# Mutations in a minibinder against a YbaK/aminoacyl-tRNA synthetase-associated domain-containing protein

The target is a YbaK/aminoacyl-tRNA synthetase-associated domain-containing protein from Anaerobiospirillum.

Target sequence: MFVKDTLLPLLNEQHISYTLYAHEALGHGDIDIELPDMKGTILKNLVLTNKTHELYMFTLPLEYRADLKGLAQALDVPRFSFATVSDLAFMGIPPGHVSPLCLFNDLGLKVHYVQPVELDNFSLVNCHPLDNHFSIDIQRTDLESLVQETGHTITKVSGAIKA

Starting binder sequence: SDQEKIVDVDGVEIKIEIDRDDDGIYNVEVYFPNGYYDVYQFRAKNLDEFRAHMERVLKTREYFKDVVVDVEEDEDDDDDIRIRLRRRRRRR

Predicted starting complex, target first:
């Protein structure tokens, strides 16, 4: 199972450029923790399930609103709900600290990885490197290549962002 | 129905995104100024159940331990919920 200290060397071996920021854990001091002045667009990663118990990760800019009905329609699947803590346990990551890099720990390829087409407009993005005391700025295309390295395909969808 | 609410407690602005399905299941995203966010799911048949669940999930965070959630239906749109957060004072 990957952790920050095994994941970051992998990025270094691949000559992937990123900026690492250390900060206090976001889950202890709650909402009053001051973050560094990070440059990348902060991503949110919604983990979704449906009545058929499929898992999806939908990665989008933090400031955008997901249209979950539009997303389900675009994928032609039953409507979504947020995944439970037990649904996420196999990746070893607490809820709310999820990033696309968690897919390195989805060895069974249980998670369908999805992005809105709008994410293509962002070149530098920000996510956690498997540890909520850290964030990285990384090129979006490098992040996408890392996801594909795990064996996951990236499904790009239209109509999953609210105006 | 889909709603976005900006609420305040002690000068800290919280964004709450609410999605309700036909079965009365709510998917809720709560965003904090530091870029952190939580997601929750619960069923509620009415506003009082929604209020109670909303309080329960927020109180999983230490910052919200003393917070009371007030909700009411918008007079012009039965699907629109007005949410207010306030801090309850207790001295023990």
């Amino acid at each position: 199972m990957f952790v920050k200290d095994t994941l970051l060397p992998l990025l270094n071996e691949q000559h992937i450029s990123y900026t690492l920021y250390a900060h206090e854990a976001l889950g202890h001091g709650d909402i009053d923790i001051e973050l560094p002045d990070m440059k990348g667009t902060i991503l949110k990663n919604l983990v979704l399930t449906n009545k058929t118990h499929e898992l999806y990760m939908f990665t989008l800019p933090l400031e955008y609103r997901a249209d979950l009905k539009g997303l389900a329609q675009a994928l032609d699947v039953p409507r979504f709900s947020f995944a439970t803590v037990s649904d996420l346990a196999f990746m070893g990551i607490p809820p709310g600290h999820v990033s696309p890099l968690c897919l390195f720990n989805d060895l069974g390829l249980k998670v369908h990885y999805v992005q809105p087409v709008e994410l293509d407009n962002f070149s530098l993005v920000n996510c956690h490197p498997l540890d909520n005391h850290f964030s990285i700025d990384i090129q979006r295309t490098d992040l996408e290549s890392l996801v594909q390295e795990t064996g996951h395909t990236i499904t790009k969808v239209s109509g999953a962002i609210k105006a | 129905s889909d709603q976005e609410k900006i609420v305040d407690v002690d000068g800290v602005e919280i964004k709450i995104e609410i999605d309700r399905d036909d079965d009365g299941i709510y998917n809720v995203e709560v965003y904090f100024p530091n870029g952190y966010y939580d997601v929750y799911q619960f069923r509620a048949k009415n506003l009082d159940e929604f209020r109670a669940h909303m309080e329960r999930v927020l109180k999983t965070r230490e910052y919200f331990k003393d917070v009371v959630v007030d909700v009411e239906e918008d007079e012009d749109d039965d699907d629109d919920i007005r949410i207010r957060l306030r801090r309850r004072r207790r001295r023990r």

All structures and all statements about binding below come from computation, not from experiment.

## Binder contacts around target F82 and I31

The binder mutation V39R weakens predicted binding relative to the starting design, the first parent. In that parent, the loop residue V39 rests against target F82. The mutant cannot be docked with confidence, perhaps because a long, charged side chain is a poor substitute for valine beside an aromatic ring.

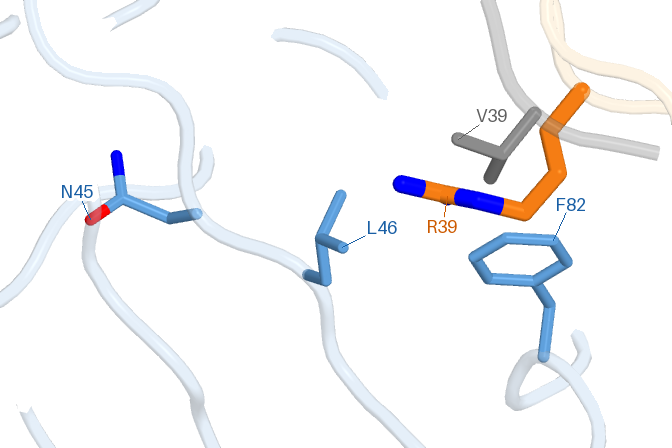
V39R near target N45, L46 and F82, with the old side chain in gray, the new one in orange and target residues in blue. Throughout, dashed lines are the polar contacts of just the one model drawn; the text counts only contacts that most of the models share.

The double mutant E62W/Y63E underperforms the parent in silico. Both positions lie in a binder loop, where E62 has no consistent partner and Y63 leans on target I31. No reliable binding mode emerges, and the two mutations cannot be judged separately.

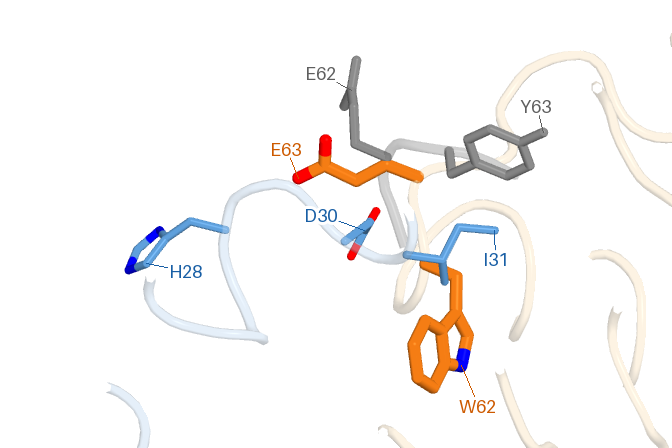
E62W and Y63E, laid onto the parent's pose, near target H28, D30 and I31.

With Y63K, the modelled interface improves. Lysine keeps the tyrosine's contact with target I31 and adds a salt bridge to target D32. A long, positive side chain probably suits this mix of hydrophobic and acidic neighbors, which glutamate in the previous mutant could have repelled. Y63K becomes the parent.

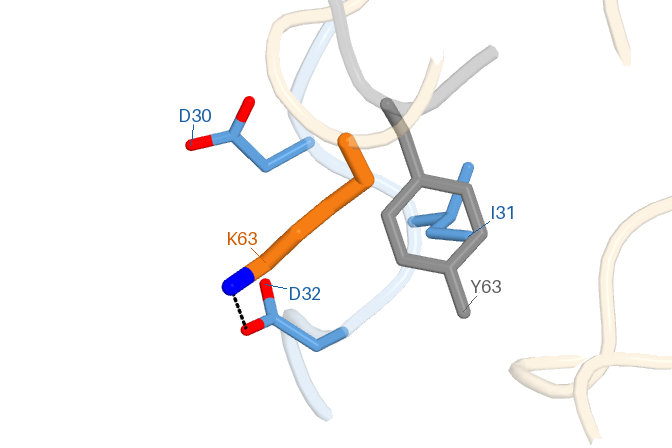
Y63K beside target D30, I31 and D32.

Predicted affinity is much lower for D22W/N27I/E62N, which has no dependable docked structure. In the parent, the loop residues D22 and E62 only graze target R79 and D30, respectively. N27, on the binder's third strand, lies against target S81 and F82 and hydrogen bonds to the F82 backbone. Isoleucine's side chain cannot form such a bond, making it a plausible cause, though not an isolated one.

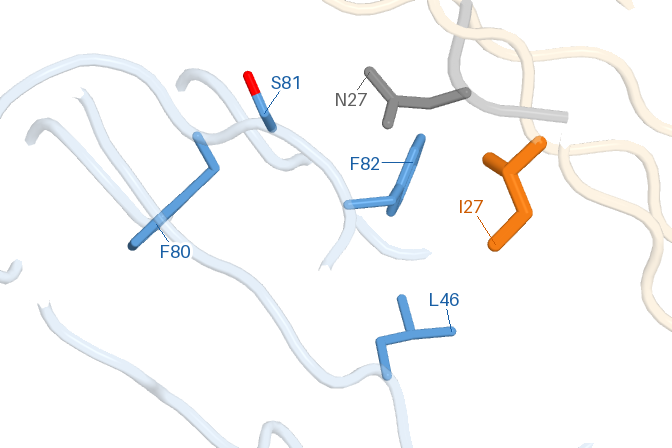
N27I near target L46, F80, S81 and F82.

R61F outperforms the parent in silico and is carried forward. The binder's loop arginine contacts target H28, G29 and I31 and hydrogen bonds to the G29 backbone, whereas phenylalanine sits against target G27 and I31. The binder also shifts, gaining a salt bridge from D23 to target R79 and a contact from E29 to target L46. The benefit may come from the ring's packing, the repositioning, or both.

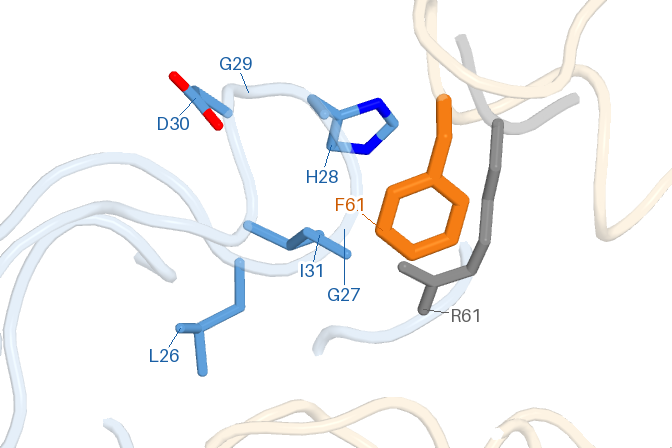
R61F along target L26, G27, H28, G29, D30 and I31.

The modelled interface deteriorates sharply with N27W/T60R, and the binder's placement becomes uncertain. T60, in the binder helix, only brushes target G27 and H28 in the parent, while N27 bonds to the target F82 backbone. This second loss involving N27 suggests that a small polar residue belongs there, although both mutants carry other mutations.

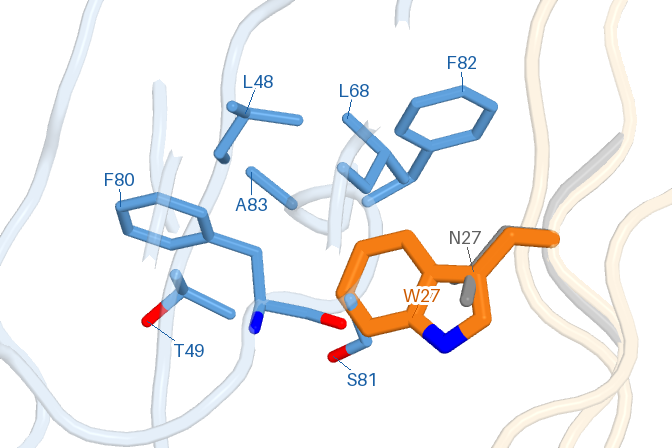
N27W, laid onto the parent's pose, among target L48, T49, L68, F80, S81, F82 and A83.

## Acidic binder residues and the target's H28 loop

Predicted binding is far weaker with D21Y alone. D21, on the binder's second strand, forms a salt bridge with target R79, and the tyrosine mutant yields no trustworthy complex. Losing the charge pair is a likely reason, though the added bulk may also matter.

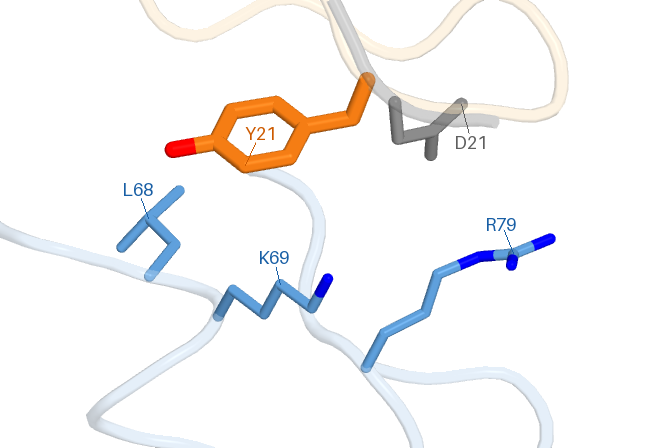
D21Y, laid onto the parent's pose, near target L68, K69 and R79.

E17W/D38E/F61Y leaves predicted affinity essentially unchanged, and the parent is kept. On the second strand, tryptophan gives up E17's salt bridge to target R65 but lies against target R65 and Y64. The hydrogen bond from binder loop position 38 moves from target H128 to H28, and Y61 also bonds to H28 while still touching target I31. Gains and losses may cancel as the binder shifts.

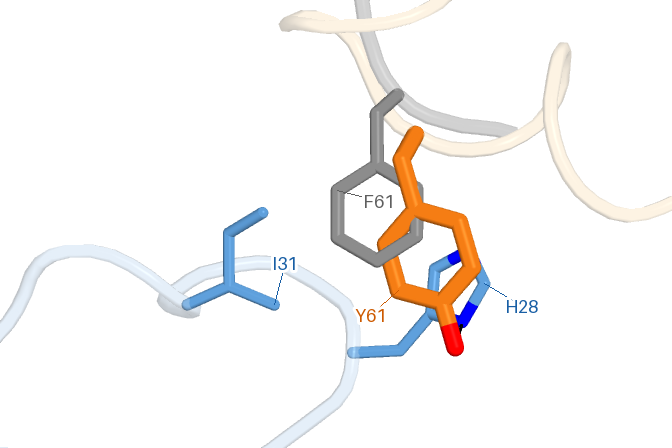
F61Y with target H28 and I31, the parent binder laid onto the new pose.

On its own, D38E performs on a par with the parent in silico and is not adopted. The longer acid again exchanges target H128 for H28, and the repositioned binder loses the salt bridge from E29 to target K44. Either histidine appears to be an acceptable partner.

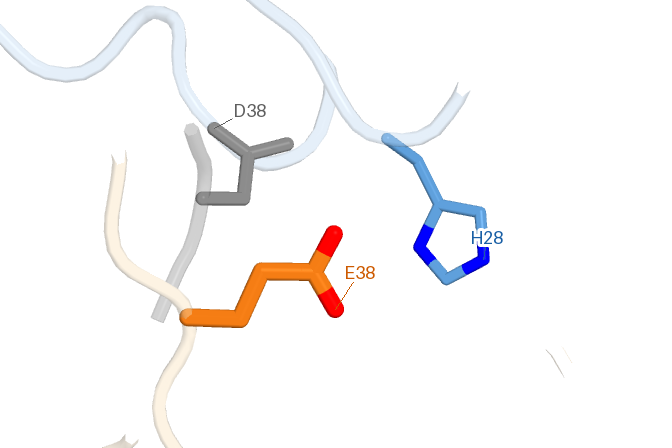
D38E with target H28, the parent binder laid onto the new pose.

T60P underperforms the parent by a wide margin in silico. Proline touches target H28 more firmly than threonine does, but the binder moves, losing the hydrogen bond from D38 to target H128 and the contacts of V12 and P33 with target I31. Proline lacks a backbone hydrogen bond donor and may distort the binder helix.

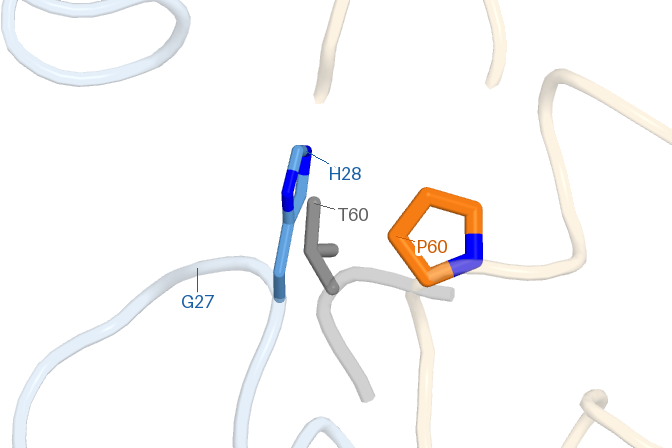
T60P beside target G27 and H28.

## The binder loop around Y36 and more distant positions

The modelled interface holds steady with E17M/Y36F, so the parent stays. Methionine keeps the contact with target R65 without the salt bridge. Binder Y36 nestles among target H23, L26, L35 and I42, whereas phenylalanine, in a shifted complex, meets target L26, G27 and H28. At this stage, neither the E17 charge nor the Y36 hydroxyl seems essential.

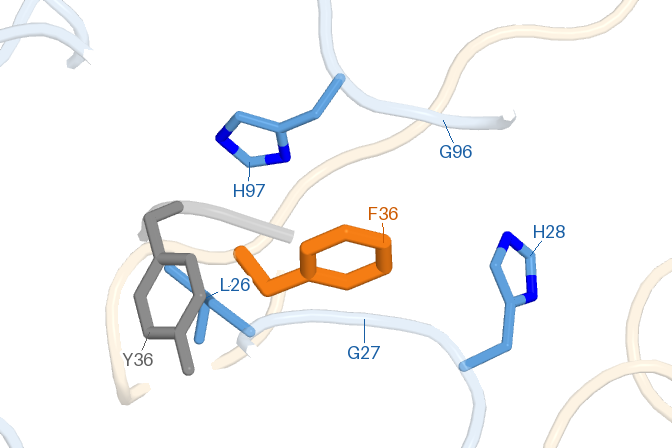
Y36F with target L26, G27, H28, G96 and H97, the parent binder laid onto the new pose.

Predicted affinity is higher for D2Y/Y37P/R43A, which becomes the parent. On the first strand, Y2 stays against target R65 but loses the aspartate's salt bridge to target K162. On the fourth, A43 still touches target F82 without arginine's hydrogen bonds to target S81 and F82.

In the binder loop, Y37 only skims target L62, while proline fits against both I42 and L62. Neighboring binder Y36 gains a hydrogen bond to target N126 and a contact with H128. Proline may hold the loop in a favorable shape, but no mutant tests it alone.

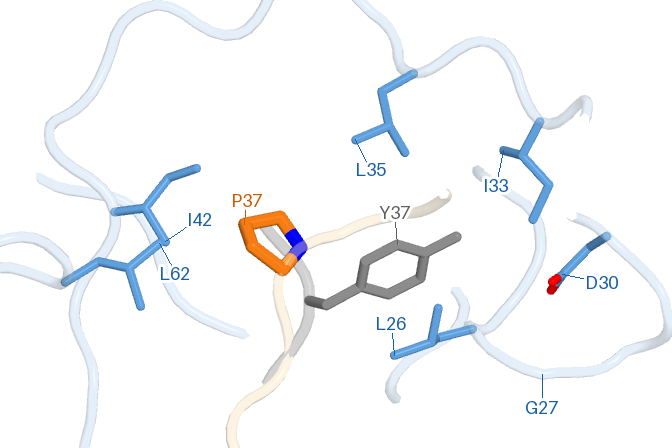
Y37P near target L26, G27, D30, I33, L35, I42 and L62.

M54L makes no appreciable difference to predicted binding and is not retained. Neither side chain at this binder helix position contacts the target consistently, so one hydrophobic residue apparently serves as well as the other.

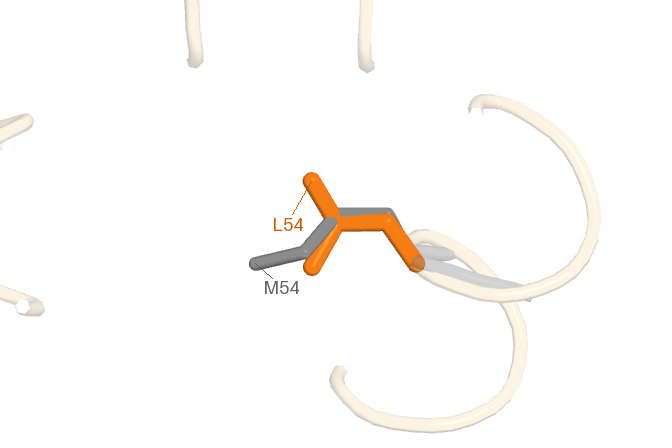
M54L, with no target residue close enough to be drawn.

With Y36K/A43L/F61G, the modelled interface deteriorates greatly. K36 keeps the hydrogen bond to target N126 and still touches M38, I42 and H128, but exchanges target H23, L35 and S135 for L26. Leucine loses alanine's contact with target F82, only skirting L68, F80 and S81. Glycine removes the ring that lies on target L26 and G27. Poorer nonpolar packing at any of these sites could explain the result.

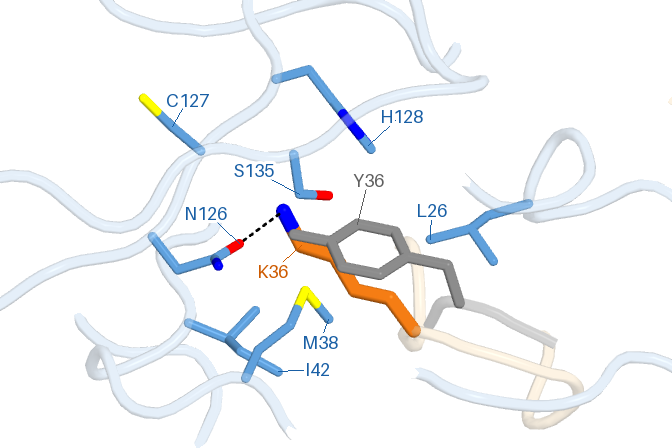
Y36K among target L26, M38, I42, N126, C127, H128 and S135.

Predicted binding is much stronger for G35A/E62T, and both loop mutations are kept. Binder G35 makes only glancing contact with target L26 and L35, whereas alanine's methyl group settles against L26. Binder D38 also gains packing with target H128, and V39 with target L46. Alanine may both fill space and stiffen the loop. Position 62 has no steady target contact before or after, so the contacts leave any contribution from threonine unexplained.

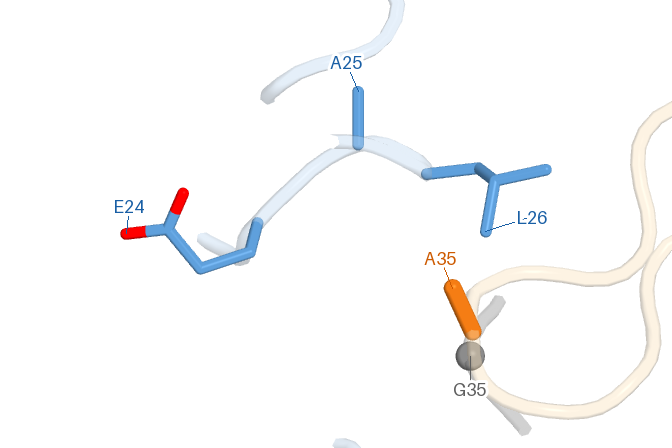
G35A beside target E24, A25 and L26.

## The resulting complex

The best design carries D2Y, G35A, Y37P, R43A, R61F, E62T and Y63K. It far outperforms the starting design in silico, and its interface is predicted with confidence.

Final binder sequence: SYQEKIVDVDGVEIKIEIDRDDDGIYNVEVYFPNAYPDVYQFAAKNLDEFRAHMERVLKTFTKFKDVVVDVEEDEDDDDDIRIRLRRRRRRR

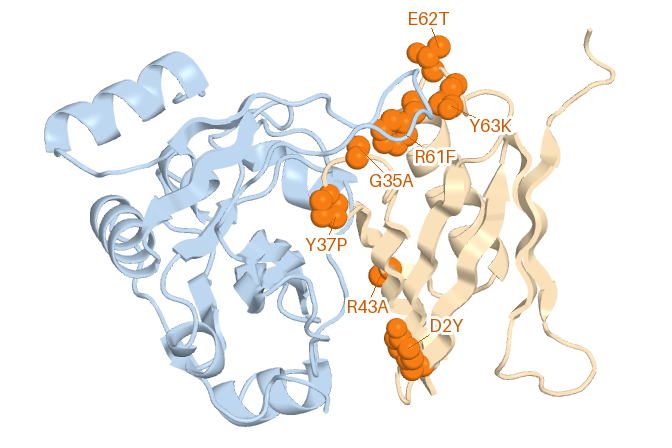
The whole final complex, with the target in pale blue, the binder in pale orange and side chains that differ from the start as orange spheres.

## What the target wants from a binder

The predictions favor a binder loop that fits closely against the target's nonpolar residues. Binder position 36 takes an aromatic ring, with tyrosine reaching target L35, M38 and I42 and bonding to N126. Compact residues flank it, A35 on target L26 and P37 on target I42 and L62, although each is introduced alongside other mutations. An acid at 38 pairs with a target histidine, valine at 39 meets target L46, and an aromatic at 61 covers target L26.

The models also favor keeping the binder's polar anchors: N27 and Q41 bonding to the target backbone around F82, E29 and Y31 pairing with target K44, and aspartates at 21 and 23 near target R79. Lysine is preferred to tyrosine at 63, though of the D21, D23 and K63 salt bridges only that of D23 persists in the final model.

The clearest mutations to avoid, each unfavorable in silico on its own, are V39R, D21Y and the helix mutation T60P. Hydrophobic replacements for N27, and the set of lysine at 36, leucine at 43 and glycine at 61, are also disfavored, but on the evidence of combined mutants only.